Designing a minibinder against an FDX-ACB domain protein from Devosia

A tryptophan, the only one in the target sequence, sits on a strand of the site we are looking at. Our target is an FDX-ACB domain-containing protein from Devosia, possibly just one domain of it, and our binder has 72 residues. Every structure and binding outcome here comes from a model's prediction, and none from an assay.

The target sequence: MRDYVDTLSEELIARYKLHLETFMVDLWSSAGMIEFRVGFALRSEHKLHGFTLKVGAEEAITPAERRAVIDAVFLEIEDQLDEAISSNLLELN

The starting binder: SRRRLDVPGFPDVEVTFYNLDDPADRAEFREILEEAARNLPDAGIPRPEDLAAGGDRERQIEVVRRALALLQ

Here is the predicted structure of the unmutated complex.
């Protein structure tokens, strides 16, 4: 699970490297719960954006289901990055 | 604010967005980051063996510290 998160994080960082000042995803698991703690800052803003995602049923899920959850989490992260970047570009013009 | 994500097979996906201009949200997210910094050496999350010399761990700690500095 963590190896896949690291892979997606590296791909995201490479894709957004011209915009990102910092990016973090902290993965925390407990009985029946997975929590993603996400933070990023854009070079243009020097300002932290933060959110968490909590997912139930960690212990009972298949590897394929676990991958689907991680994919969905990273789609949300990318949506937040795209929104922040778009808002900043509009302000420049 | 909180919302649910529709993920097939996972009905309990919740997202919490923090407004880090709001002092209460800022304090809460700072505590989350401080917990992450305290637990990184002992998190129990699997890591690549070749990074045991503190490479990824040092990077993760540095990333968390950069995030904390932005909250100062």
């Amino acid at each position: 699970m963590r190896d896949y998160v690291d892979t997606l994080s590296e791909e995201l960082i490479a894709r957004y490297k011209l915009h990102l000042e910092t990016f973090m995803v902290d993965l925390w698991s407990s009985a029946g719960m997975i929590e993603f703690r996400v933070g990023f800052a854009l070079r243009s803003e020097h300002k932290l954006h933060g959110f968490t995602l909590k997912v139930g049923a960690e212990e009972a899920i298949t590897p394929a289901e676990r991958r689907a959850v991680i994919d969905a989490v990273f789609l949300e992260i990318e949506d937040q990055l795209d929104e922040a970047i778009s808002s900043n570009l509009l302000e420049l013009n | 604010s909180r919302r649910r994500l529709d993920v097939p097979g996972f009905p309990d996906v919740e997202v919490t967005f923090y407004n880090l201009d709001d002092p209460a949200d800022r304090a809460e997210f700072r505590e989350i980051l401080e917990e992450a910094a305290r637990n990184l050496p002992d998190a129990g999350i699997p890591r690549p063996e070749d990074l045991a010399a503190g490479g990824d761990r040092e990077r993760q700690i540095e990333v968390v510290r950069r995030a904390l500095a932005l909250l100062q």

In the starting model, the binder's second strand pairs with the target's strand from G50 to K54. Its first helix lies over the target's M24, D26, W28 and R37, and its second passes the target's L48. A script chooses the edits, always in the binder, and each step is compared with the running best.

We begin with E14D and L70K. Binder E14 shares a backbone hydrogen bond with the target's K54, while binder L70 rests against the target's H46 and L48. Predicted binding is far weaker, and both edits are dropped. The model cannot place this variant with confidence. Aspartate may suit a strand poorly, or lysine may bring charge to a nonpolar contact, but we cannot separate the two.

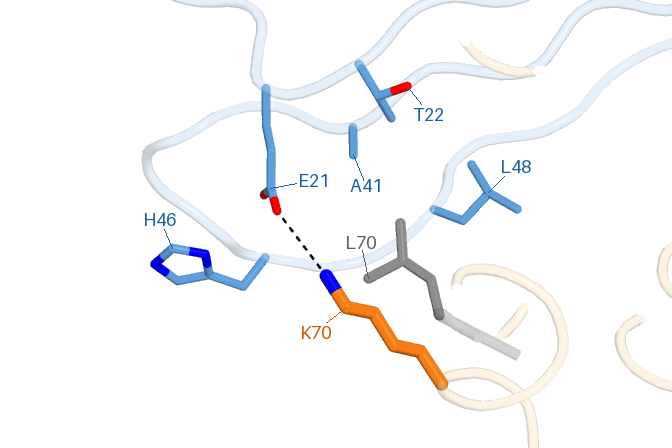
L70K near the target's H46 and L48, with the old side chain in gray, the new one in orange and target residues in blue. The close-ups each come from a single predicted structure, whose polar contacts are dashed; the text follows the consensus of the predictions, so the two can differ.

Step two combines F10W, L33M and I45V. F10 nestles among the target's I61, E65 and V69, L33 touches the target's M24, and I45 has no lasting contact. By the model, this design is much less likely to bind, so we keep the start. No reliable pose emerges. Tryptophan may be too large for the phenylalanine's place, though either other edit could be responsible.

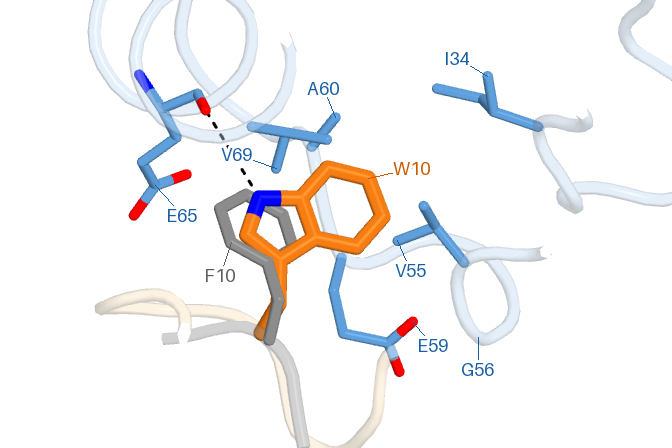
F10W beside the target's V55, E65 and V69.

Step three brings E14Q, E35N and L70K. E14 and L70 have the contacts we just saw, and E35 forms a salt bridge with the target's R37. The set is expected to reduce affinity sharply and is discarded. With no dependable pose, we can only note that L70K recurs from step one, again alongside a change at position 14.

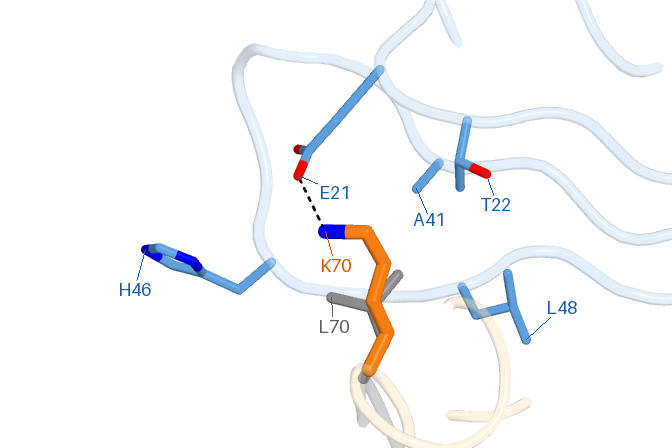
L70K with the target's E21, T22, A41, H46 and L48.

Step four makes V7I and A67M. V7 lies against the target's A72, and A67 against the target's L48. Predicted binding is stronger, and this becomes the running best. I7 keeps the same partner, while M67 reaches beyond L48 to the target's T22, F23, M24 and G39. A long, flexible, nonpolar side chain plausibly fills space that alanine leaves empty. Binder D56 also no longer sits near the like charge of the target's D6, so the gain may have several sources.

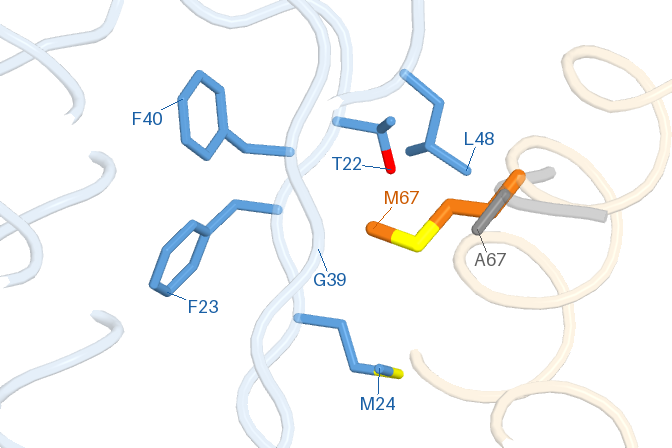
A67M among the target's T22, F23, M24, G39 and L48.

In step five we have F17L, Y18W and I32T. F17 touches the target's F51 and Q80, and I32 leans on the target's R37. Y18 bonds through its backbone to the target's G50 and covers G50, F51 and T52. The combination is predicted to be very harmful and goes no further. The binder's placement becomes uncertain, perhaps because tryptophan crowds the paired strands or threonine weakens the helix.

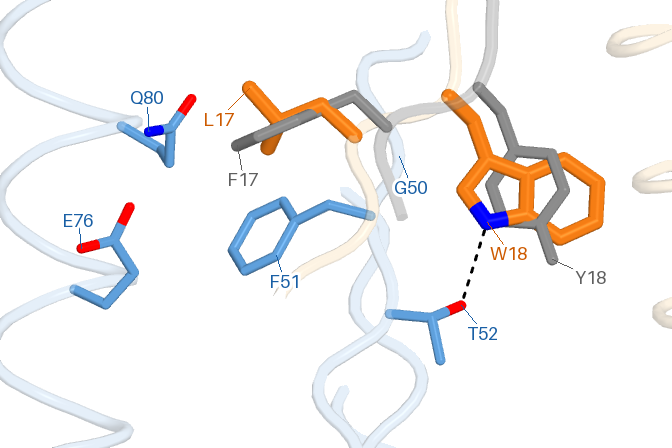
Y18W and F17L facing the target's G50, F51, T52 and Q80.

Step six pairs L33W with M67T. L33 contacts the target's M24, and M67 spans the patch from the target's T22 to L48. Predicted binding falls steeply, leaving the running best unchanged. There is no trustworthy pose to inspect, but threonine probably lacks methionine's reach, and tryptophan may not fit beside M24.

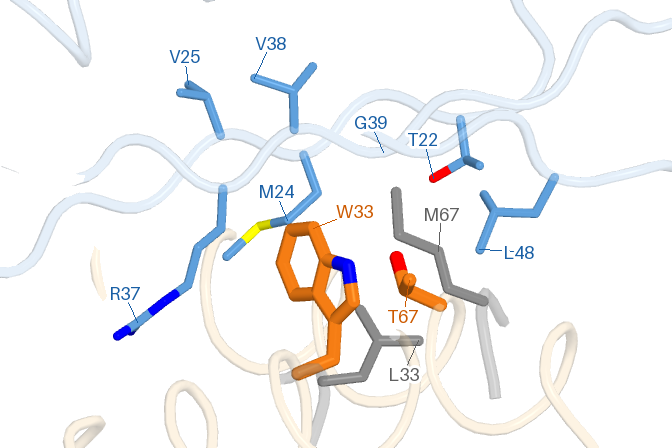
M67T and L33W around the target's T22, M24, G39 and L48.

Step seven introduces D12N, Y18W, M67R and L70D. D12 only grazes the target's K54 to G56, Y18 lies along the paired strand, and M67 and L70 both touch the target's L48. The model finds this variant far less likely to bind, and we set it aside. It has no convincing pose. Placing charges around a leucine could be costly, although Y18W is present again too.

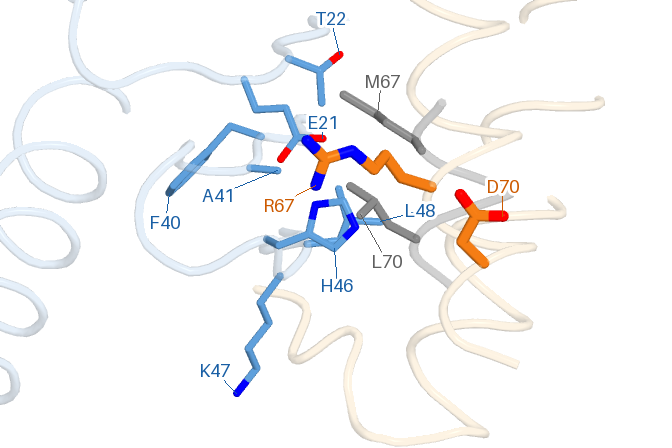
M67R and L70D, laid onto the earlier design's pose, near the target's T22, H46 and L48.

For step eight, the edits are E14Y and L33P. E14 pairs with the backbone of the target's K54, and L33 meets the target's M24. Expected affinity is greatly reduced, so neither edit stays. The model settles on no clear arrangement. Proline lacks the backbone hydrogen that a helix needs, making a disturbed first helix a reasonable guess.

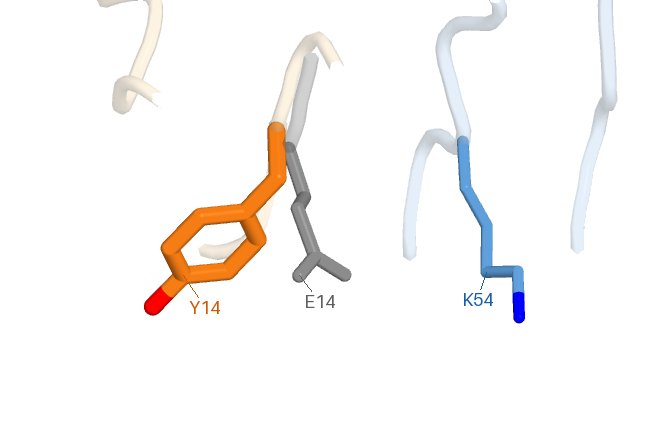
E14Y next to the target's K54.

Step nine changes E35H, A36I, N39R and Q60R. E35 and N39 touch the target's W28, with E35 also bridging to the target's R37. A36 just brushes the target's M24 and D26, and Q60 has no regular partner. These edits are expected to enhance affinity, and all carry forward.

H35 stays on W28 and hydrogen-bonds to R37, while I36 packs against the target's M24, D26 and R37. R39 keeps W28 and adds a salt bridge to D26. R60 bridges to the target's D6, though it also approaches the target's positive R2. Fuller packing and paired charges probably outweigh that repulsion and a loosened contact between binder L33 and the target's M24, but no edit is isolated.

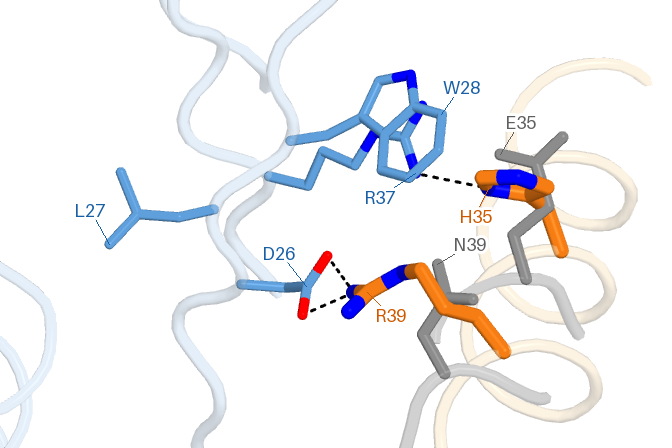
N39R and E35H by the target's D26, W28 and R37.

Step ten makes R3L, V15I, I32M and L33Y. R3 forms a salt bridge with the target's E76, V15 touches the target's L53, and I32 the target's R37. L33 now only skims the target's M24 and L48. Predicted binding is much weaker, and the running best stands. Without a credible pose, the lost salt bridge and the bulkier residue at 33 are only suspects.

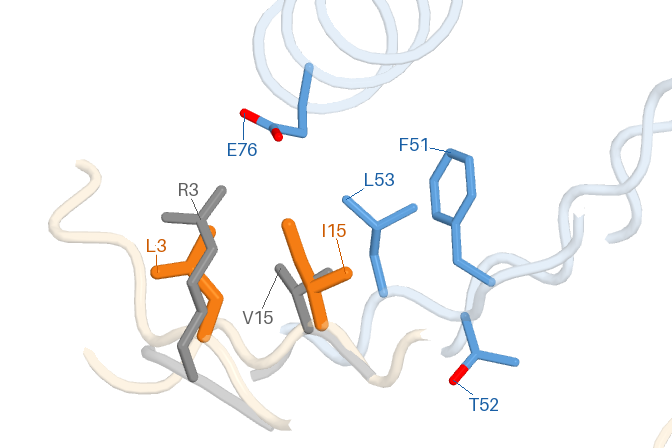
V15I and R3L near the target's F51, L53 and E76.

Step eleven tries V13A and L20M. V13 sits against the target's V55, and L20 against the target's L48 and H49. The pair is predicted to be harmless but brings no clear gain, so it is not adopted. A13 still touches V55, and M20 keeps L48 while losing H49. Binder F10 picks up the target's V55 and A57, and binder V15 the target's F51, so small shifts may offset the losses.

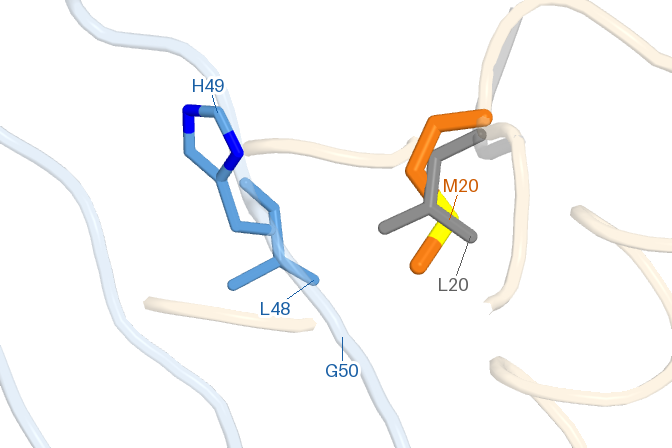
L20M alongside the target's L48, H49 and G50.

Step twelve combines F17D, L20M and E49D. F17 rests on the target's F51 and Q80, L20 on the target's L48 and H49, and E49 makes no steady contact. By the model, the result is more likely to bind, and it becomes the running best. D17 hydrogen-bonds to Q80, despite lying near the target's negative E76. M20 holds L48, and D49 remains without a partner. Binder V15 gains the target's F51 and binder F10 the target's I61, while binder L5 leaves E76. The new hydrogen bond may help, with V15 covering for the lost ring, but the credit remains shared.

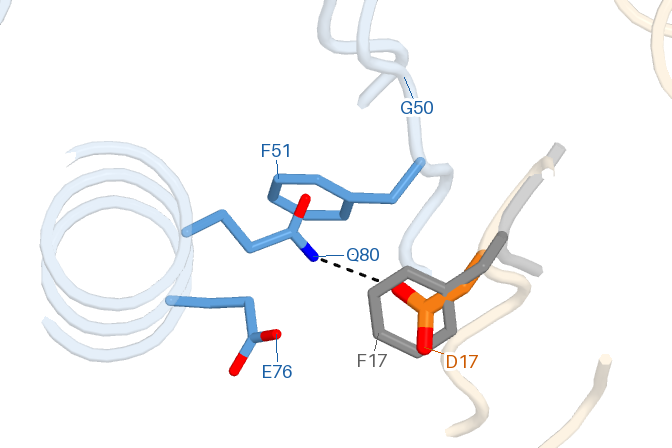
F17D with the target's F51, E76 and Q80.

In step thirteen, the edits are V15I and L70N. V15 touches the target's F51 and L53, and L70 the target's H46 and L48. Predicted binding is essentially unchanged, and we keep the running best. I15 extends to the target's E76, while N70 trades packing for a hydrogen bond to the backbone of H46. Position 70 can evidently take a neutral polar residue here, so any earlier trouble there may come from charge.

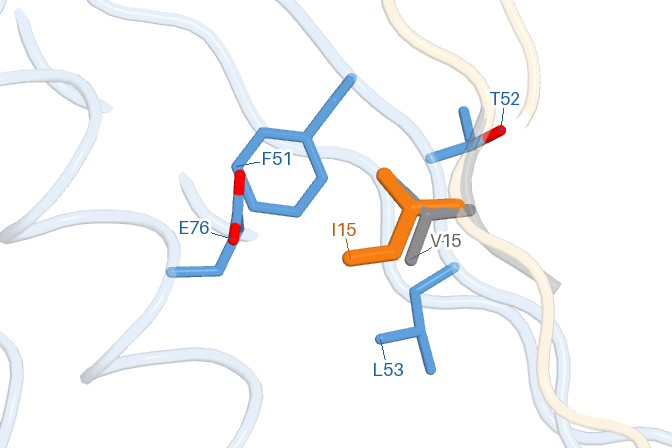
V15I against the target's F51, L53 and E76.

Step fourteen brings Y18K, F29Y, H35Y and R39Y. Y18 covers the target's G50 to T52, and F29 touches the target's L48 and G50. H35 and R39 both lie on the target's W28, bonding to its R37 and D26 respectively. The set is predicted to be harmful and is not kept. K18 retains the backbone bond but loses the target's F51 and T52, Y35 loses the bond to R37, and Y39 has no stable contact. Y29 gains hydrogen bonds to the backbone of the target's V38 and G39, which apparently cannot make up for those losses.

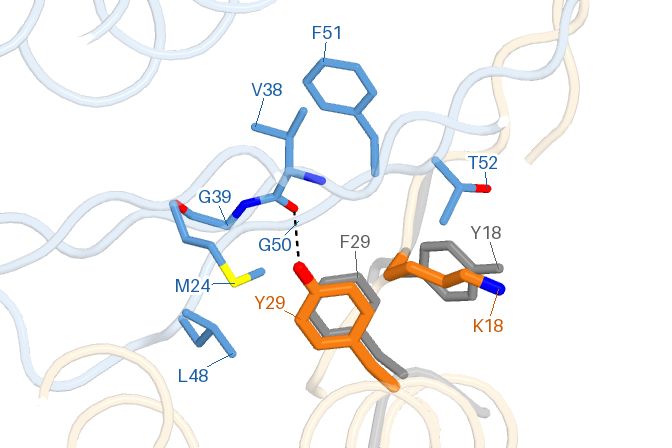
F29Y and Y18K near the target's V38, G39, L48 and G50.

Step fifteen makes P11D, V13A and P41E. Neither proline has a lasting target contact, and V13 touches the target's L53 and V55. Predicted binding is stronger, and all three edits are kept. D11 and E41 find no steady partners, and A13 makes only glancing contact. Nearby, binder I7 gains the target's A68, and binder D12 hydrogen-bonds to the backbone of the target's G56. The loop may settle better, though the edited residues' own contacts do not explain the gain.

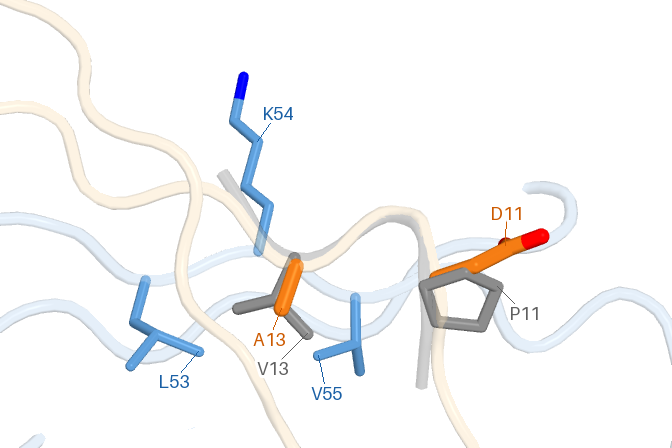
V13A and P11D near the target's L53, K54 and V55.

Step sixteen pairs D12E with Y18H. D12 holds that bond to the target's G56, and Y18 lies over the target's G50, F51 and T52. The pair is expected to reduce affinity severely and is dropped. The pose is too uncertain to read, but a longer acid could miss G56, and histidine may cover less of the strand.

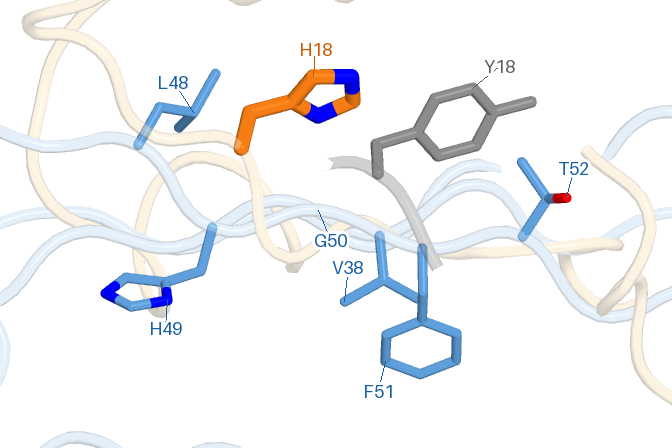
Y18H, laid onto the earlier design's pose, by the target's G50, F51 and T52.

The overall best is the design from step fifteen. It carries V7I, P11D, V13A, F17D, L20M, E35H, A36I, N39R, P41E, E49D, Q60R and A67M. Its predicted binding is far stronger than the start's, with a confidently modelled interface.

Its sequence: SRRRLDIPGFDDAEVTDYNMDDPADRAEFREILEHIARRLEDAGIPRPDDLAAGGDRERRIEVVRRMLALLQ

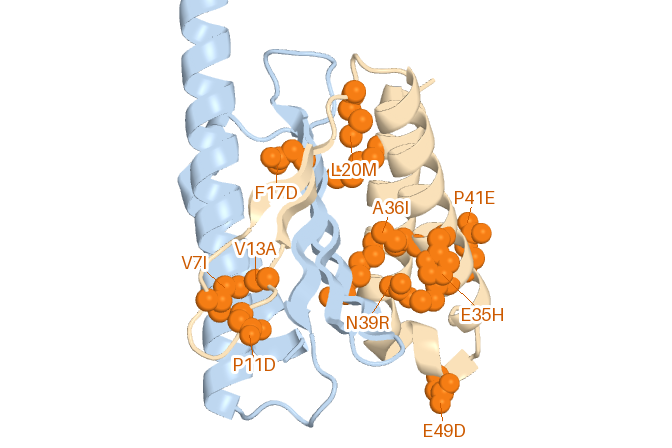
The whole final complex, with the target in pale blue, the binder in pale orange and side chains that differ from the start as orange spheres.

So what does this target want? The predictions favor strand pairing through binder E14, T16 and Y18 with the target's K54, T52 and G50, with tyrosine kept at 18. They favor nonpolar side chains at binder 20, 29, 67 and 71 around the target's L48, including a long methionine at 67. Binder I7 and F10 cover the helix bearing the target's V69, and a branched nonpolar residue at 15 meets the target's F51 and L53.

Around the target's W28, the predictions favor binder H35, I36 and R39, which combine packing with bonds to the target's R37 and D26. The favored polar partners elsewhere are binder R3 for the target's E76, D12 for G56, D17 for Q80, D21 for K47 and R60 for D6.

The predictions argue against charge at binder 67 or 70, tryptophan at 10, and replacing E14, Y18 or L33. Each warning comes from edits made in groups, so treat it as a lead to test singly.